Interviewer: How does the starting design, a 64-residue minibinder, sit on the bacterial tyrosine recombinase XerD?

Target: MTDYLFGNFTFQNLGLLITLYTGMRIGEVSALKWYDVDLVEGVFHVDATIQRIYFFDEEEGKKRTKVIMDSAKTINSTRDIPISKKLLPILKSVKKVVNDDFFVLSNGPKPIEPRTYRNYYKKVLDKLNIRRIKFHGLRHTFATYLIEGGADVKTTSVLLGHSKTSITMDIYVHPNMQQKRSAIDKFLK

Starting binder: DEEEEEEEEEDIIEISIYLSMYKVAKKGGDIEGEEFAKKVLDKMKEEMPERFEKGEEYFKKYFQ

Designer: Its first helix runs along target H136, R139, H140 and I147, while its second rests F36 against target V153, K154 and S157. Every structure and outcome here is computed, not measured. Each candidate mutates the parent sequence, the best binder so far.

Interviewer: How does predicted affinity change with E to Y at position 7?

Designer: It holds steady. The tyrosine adds a hydrogen bond to target Q51, where glutamate has no lasting contact, but the parent sequence stays.

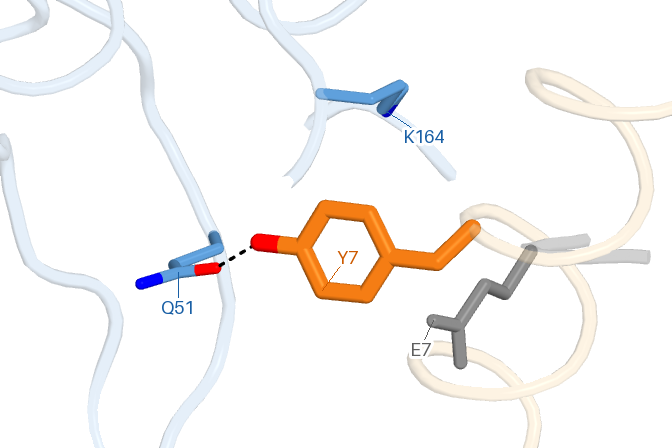
E to Y at position 7, old side chain gray and new orange, with target Q51 and K164 in blue. In every panel, a dashed line is a polar contact in that particular model; the description keeps to bonds found in a majority of the models.

Interviewer: What happens to binding with D to I at position 30?

Designer: It probably stays level, so the mutation is dropped. Isoleucine removes a like charge near target D152 but finds no steady partner.

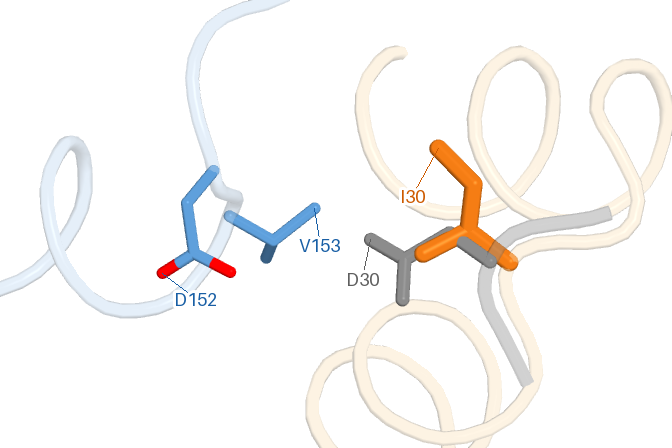
D to I at position 30, with target D152 and V153.

Interviewer: What do I to F at position 17 and F to L at position 36 do to affinity?

Designer: They lower predicted affinity. The original residues pack against target patches around H140 and V153, respectively. This candidate cannot be placed reliably, so the cause is unclear.

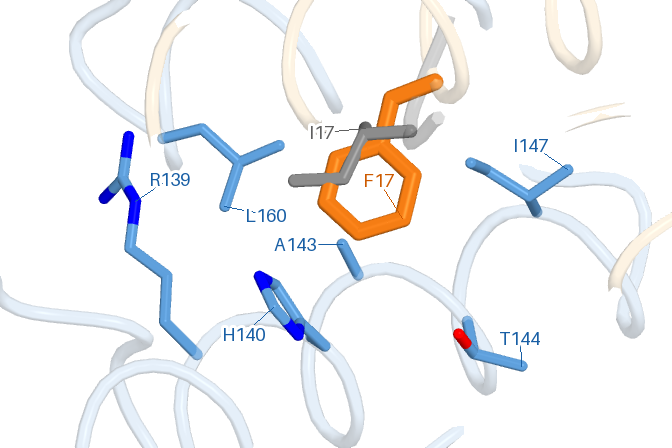
I to F at position 17, with target R139, H140 and A143.

Interviewer: Would I to G at position 13 with E to D at position 14 be a gain or a loss?

Designer: A predicted gain, and both carry forward. Glycine largely gives up packing on target H136. Aspartate keeps the salt bridge to target R139, adds one to R25 and hydrogen-bonds to H136. Less bulk may let the shorter acid settle in, though neither mutation is tested alone.

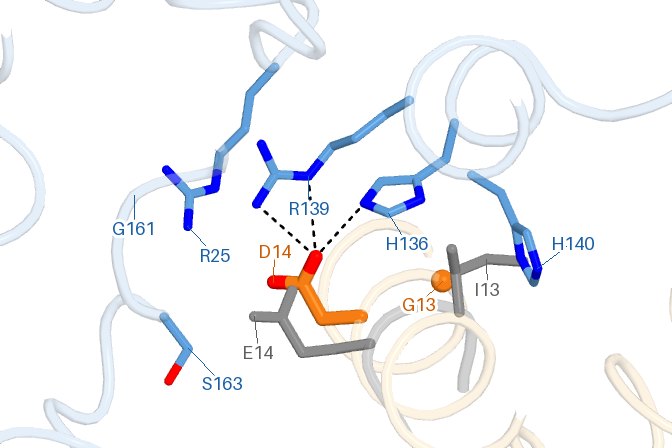
I to G at position 13 and E to D at position 14, with target R25, H136 and R139.

Interviewer: Describe the change in affinity from G to P at position 13 and K to Y at position 43.

Designer: Predicted affinity falls. Proline packs against target H136, tyrosine loses lysine's salt bridge to target D170, and the binder shifts. Proline may also distort the helix.

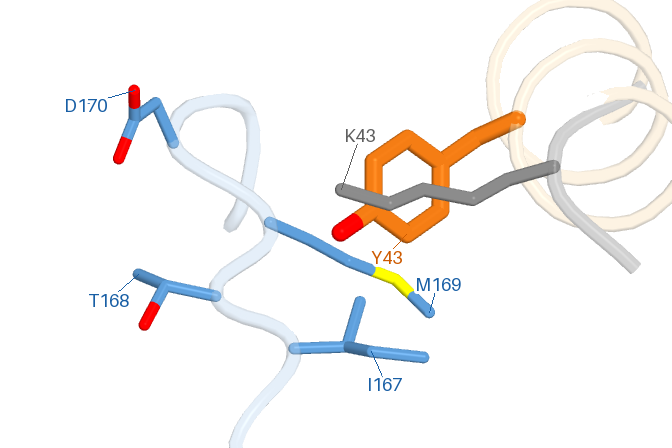
K to Y at position 43, with target I167 and D170.

Interviewer: What happens when the binder carries E to D at position 2 and I to L at position 17?

Designer: Binding probably deteriorates. Leucine reaches more target residues, including A143 and L160, but position 2 leaves target Y54 and binder S16 loses its hydrogen bond to target H140.

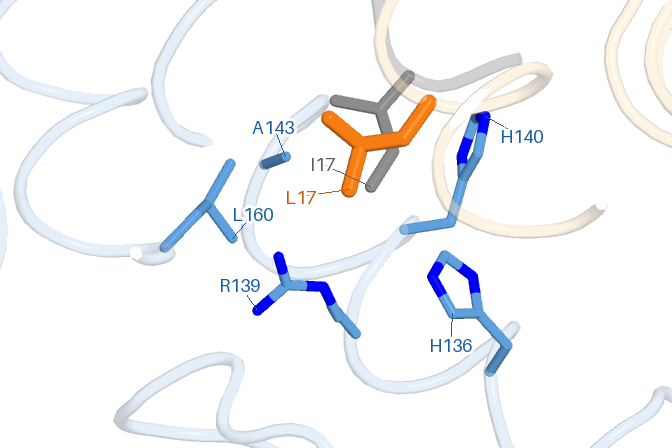
I to L at position 17, with target H140, A143 and L160.

Interviewer: What do E to K at position 3 and E to L at position 32 do to affinity?

Designer: Nothing meaningful in the prediction, so neither is kept. Position 3 trades packing on target Y54 for a brush with Q51, and position 32 loses only a faint contact with target K154.

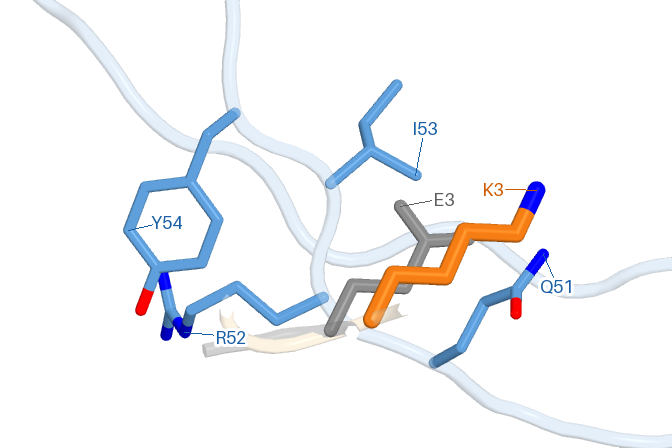
E to K at position 3, with target Q51 and Y54.

Interviewer: Is D to W at position 14 with I to L at position 17 a gain or a loss?

Designer: A computed loss, with no reliable placement. Tryptophan cannot replace aspartate's salt bridges to target R25 and R139, a plausible cause, though leucine may contribute.

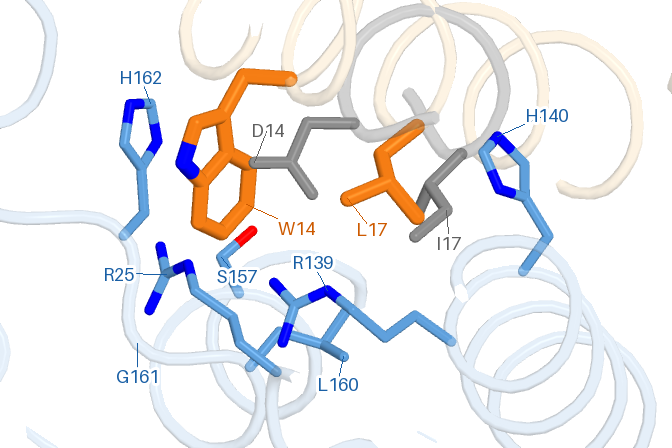
D to W at position 14 and I to L at position 17, with target R25, R139 and H140.

Interviewer: How does predicted affinity respond to E to D at position 9?

Designer: It rises, giving a new parent sequence. The shorter acid releases target R118 and K134, and binder E8 takes over both, adding a hydrogen bond to the backbone of target F135. The benefit seems indirect.

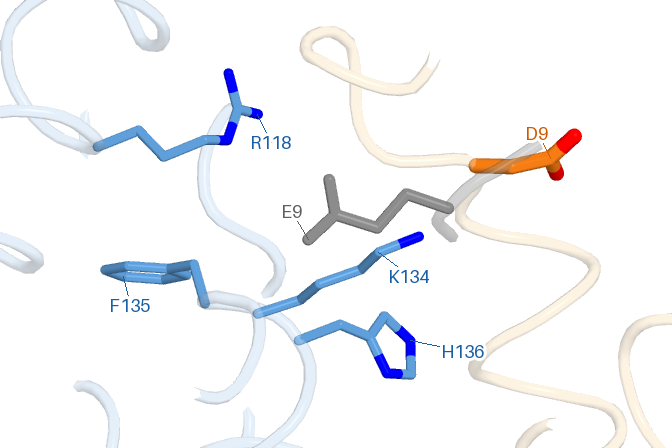
E to D at position 9, with target R118, K134 and F135.

Interviewer: What happens to binding with E to Q at position 32?

Designer: It probably stays level, and glutamate remains. Neither side chain holds a lasting contact with the target.

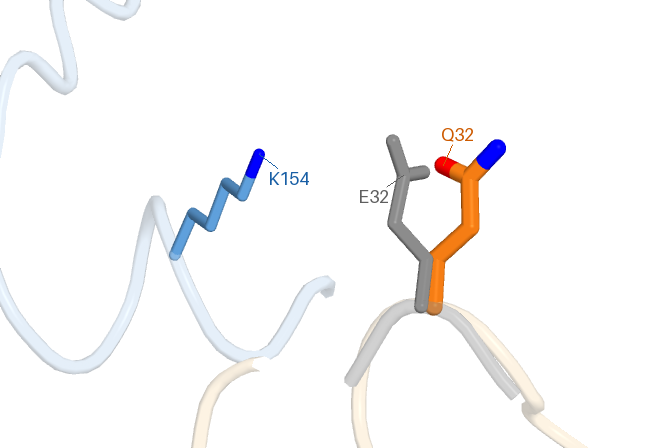
E to Q at position 32, with target K154.

Interviewer: What do E to S at position 3 and E to D at position 10 do to affinity?

Designer: They raise predicted affinity, and both are kept. Position 3 stays free, and either acid at position 10 rests against target R25. Binder K39 gains target I171 while binder Y18 leaves target H162, so the contacts offer no clear explanation.

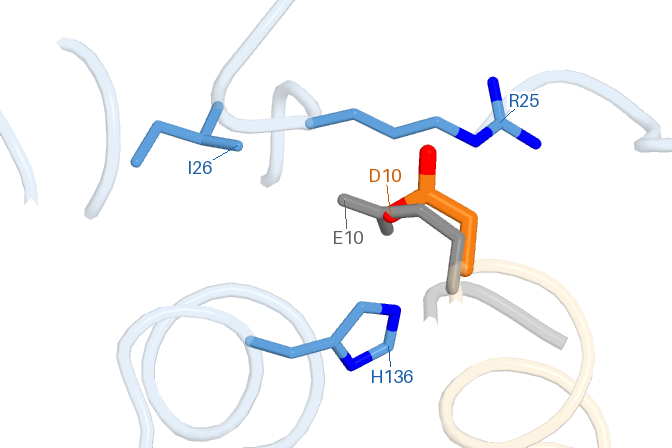
E to D at position 10, with target R25, I26 and H136.

Interviewer: Would E to D at position 8 with D to N at position 14 be a gain or a loss?

Designer: A large predicted loss. Position 8 keeps its salt bridge to target R118 but loses its packing and its hydrogen bonds to the backbone of target F135 and H136. Neutral asparagine forfeits the salt bridges to target R25 and R139. Either mutation could be responsible.

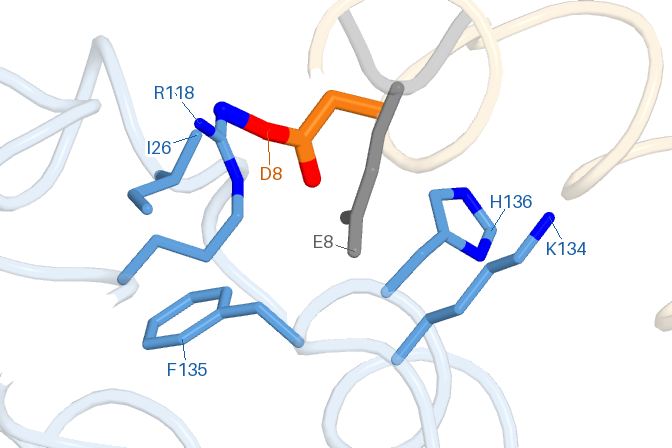
E to D at position 8, with target R118, F135 and H136.

Interviewer: Describe the change in affinity from D to P at position 10.

Designer: Predicted affinity falls. Packing against target R25 fades and proline may strain the helix, apparently outweighing a new hydrogen bond between the backbone of binder G13 and target H136.

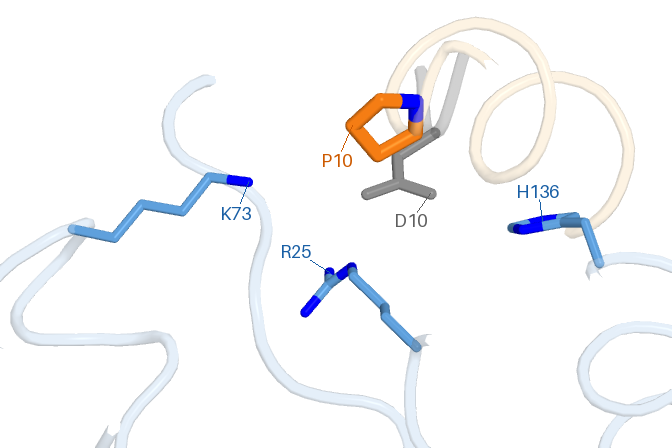
D to P at position 10, with target R25 and H136.

Interviewer: What happens with D to R at position 14 and F to T at position 63?

Designer: Binding probably deteriorates sharply, and the binder's placement is uncertain. Arginine would bring positive charge toward target R25 and R139, while threonine removes the ring lying against target H140.

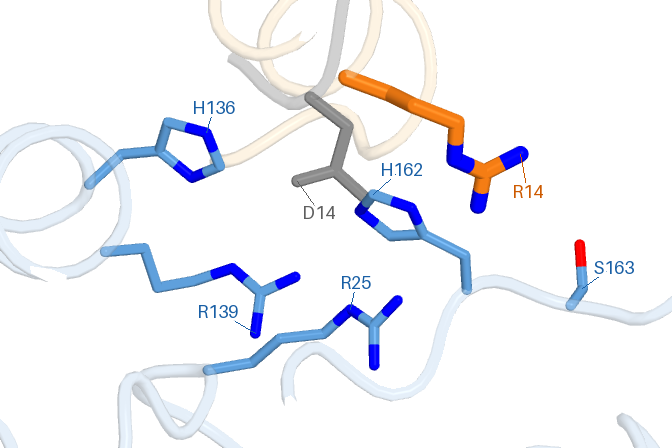
D to R at position 14, with target R25, H136 and R139.

Interviewer: What do G to H at position 28 and K to E at position 43 do to affinity?

Designer: They raise modelled affinity and join the parent sequence. Histidine reaches target E148, where glycine has no partner. Lysine only grazes target D170, whereas glutamate hydrogen-bonds to S166 and T168, whose hydroxyls suit an acid. Binder F36 and V40 also settle against target T168.

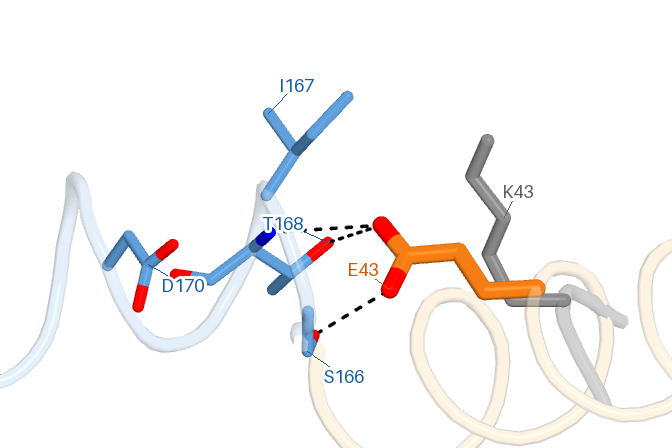
K to E at position 43, with target S166, T168 and D170.

Interviewer: Is D to R at position 14 with Y to Q at position 58 a gain or a loss?

Designer: A predicted loss. Arginine contacts target H162 and T165 instead of bridging R25 and R139, and glutamine gives up most of tyrosine's packing against target K134.

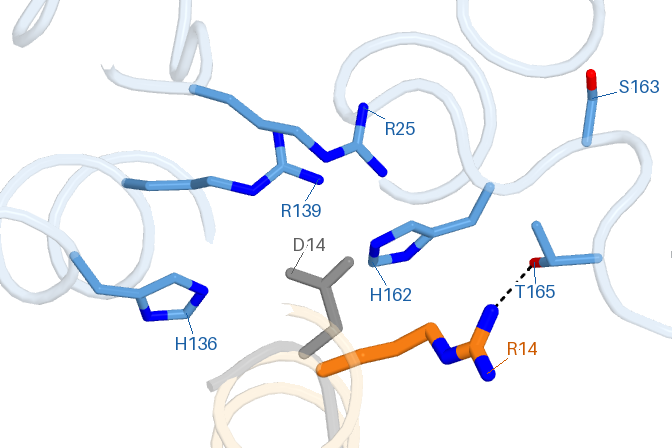
D to R at position 14, with target R25, R139, H162 and T165.

Interviewer: How does predicted affinity change with D to Y at position 10 and F to H at position 36?

Designer: It falls steeply. Tyrosine adds contacts with target I26, H136 and R139, but histidine only skims the patch phenylalanine covers, including target V153 and M169. Binder E43 also loses hydrogen bonds. A loosened second helix may be the cause.

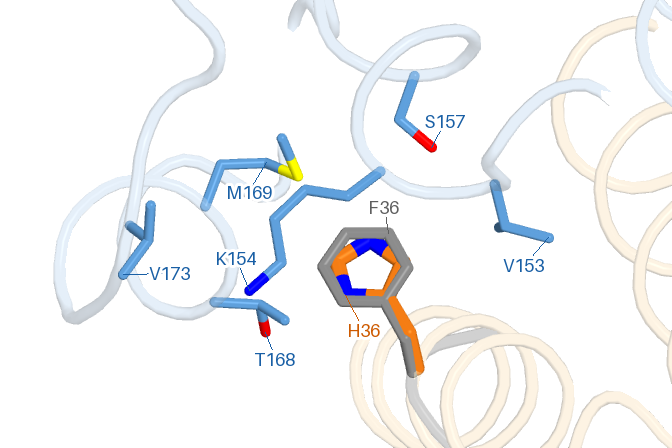
F to H at position 36, with target V153, T168 and M169.

Interviewer: What happens with V to I at position 24 and F to Y at position 63?

Designer: Binding probably improves, and both are kept. The larger isoleucine retains target I147 and E148 and adds T144, perhaps filling spare room. Tyrosine rests against target H140 as phenylalanine does. Neither can be credited alone.

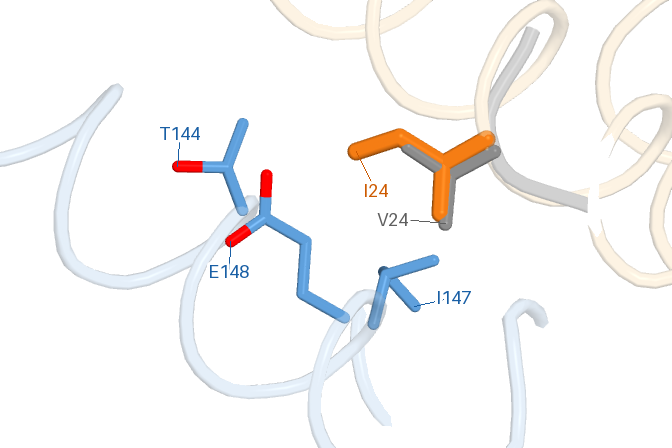
V to I at position 24, with target T144, I147 and E148.

Interviewer: Which design comes out best overall?

Designer: That last candidate, predicted to bind far better than the start, with a confidently modelled interface. It carries the new residues S3, D9, D10, G13, D14, I24, H28, E43 and Y63.

Final binder: DESEEEEEDDDIGDISIYLSMYKIAKKHGDIEGEEFAKKVLDEMKEEMPERFEKGEEYFKKYYQ

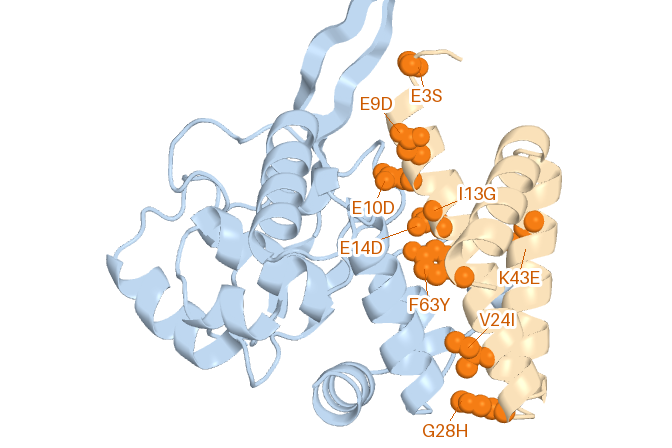
The final complex, target pale blue and binder pale orange, with side chains that differ from the start as orange spheres.

Interviewer: What does this target want from a binder?

Designer: The predictions favor a short acid at binder position 14, facing target R25, H136 and R139, and glutamate at 43 for target S166 and T168. They favor nonpolar packing from binder I17, M21 and I24 along target H140 to I147, and phenylalanine at 36 against target V153 and M169. Binder Y18 and S20 supply hydrogen bonds, while rings at 58 and 63 cover target K134 and H140.

They disfavor candidates that remove the acid at 14, put proline at 10 or 13, or replace binder I17 or F36, though most of that evidence comes from paired mutations. Extra contacts alone do not ensure better predicted binding.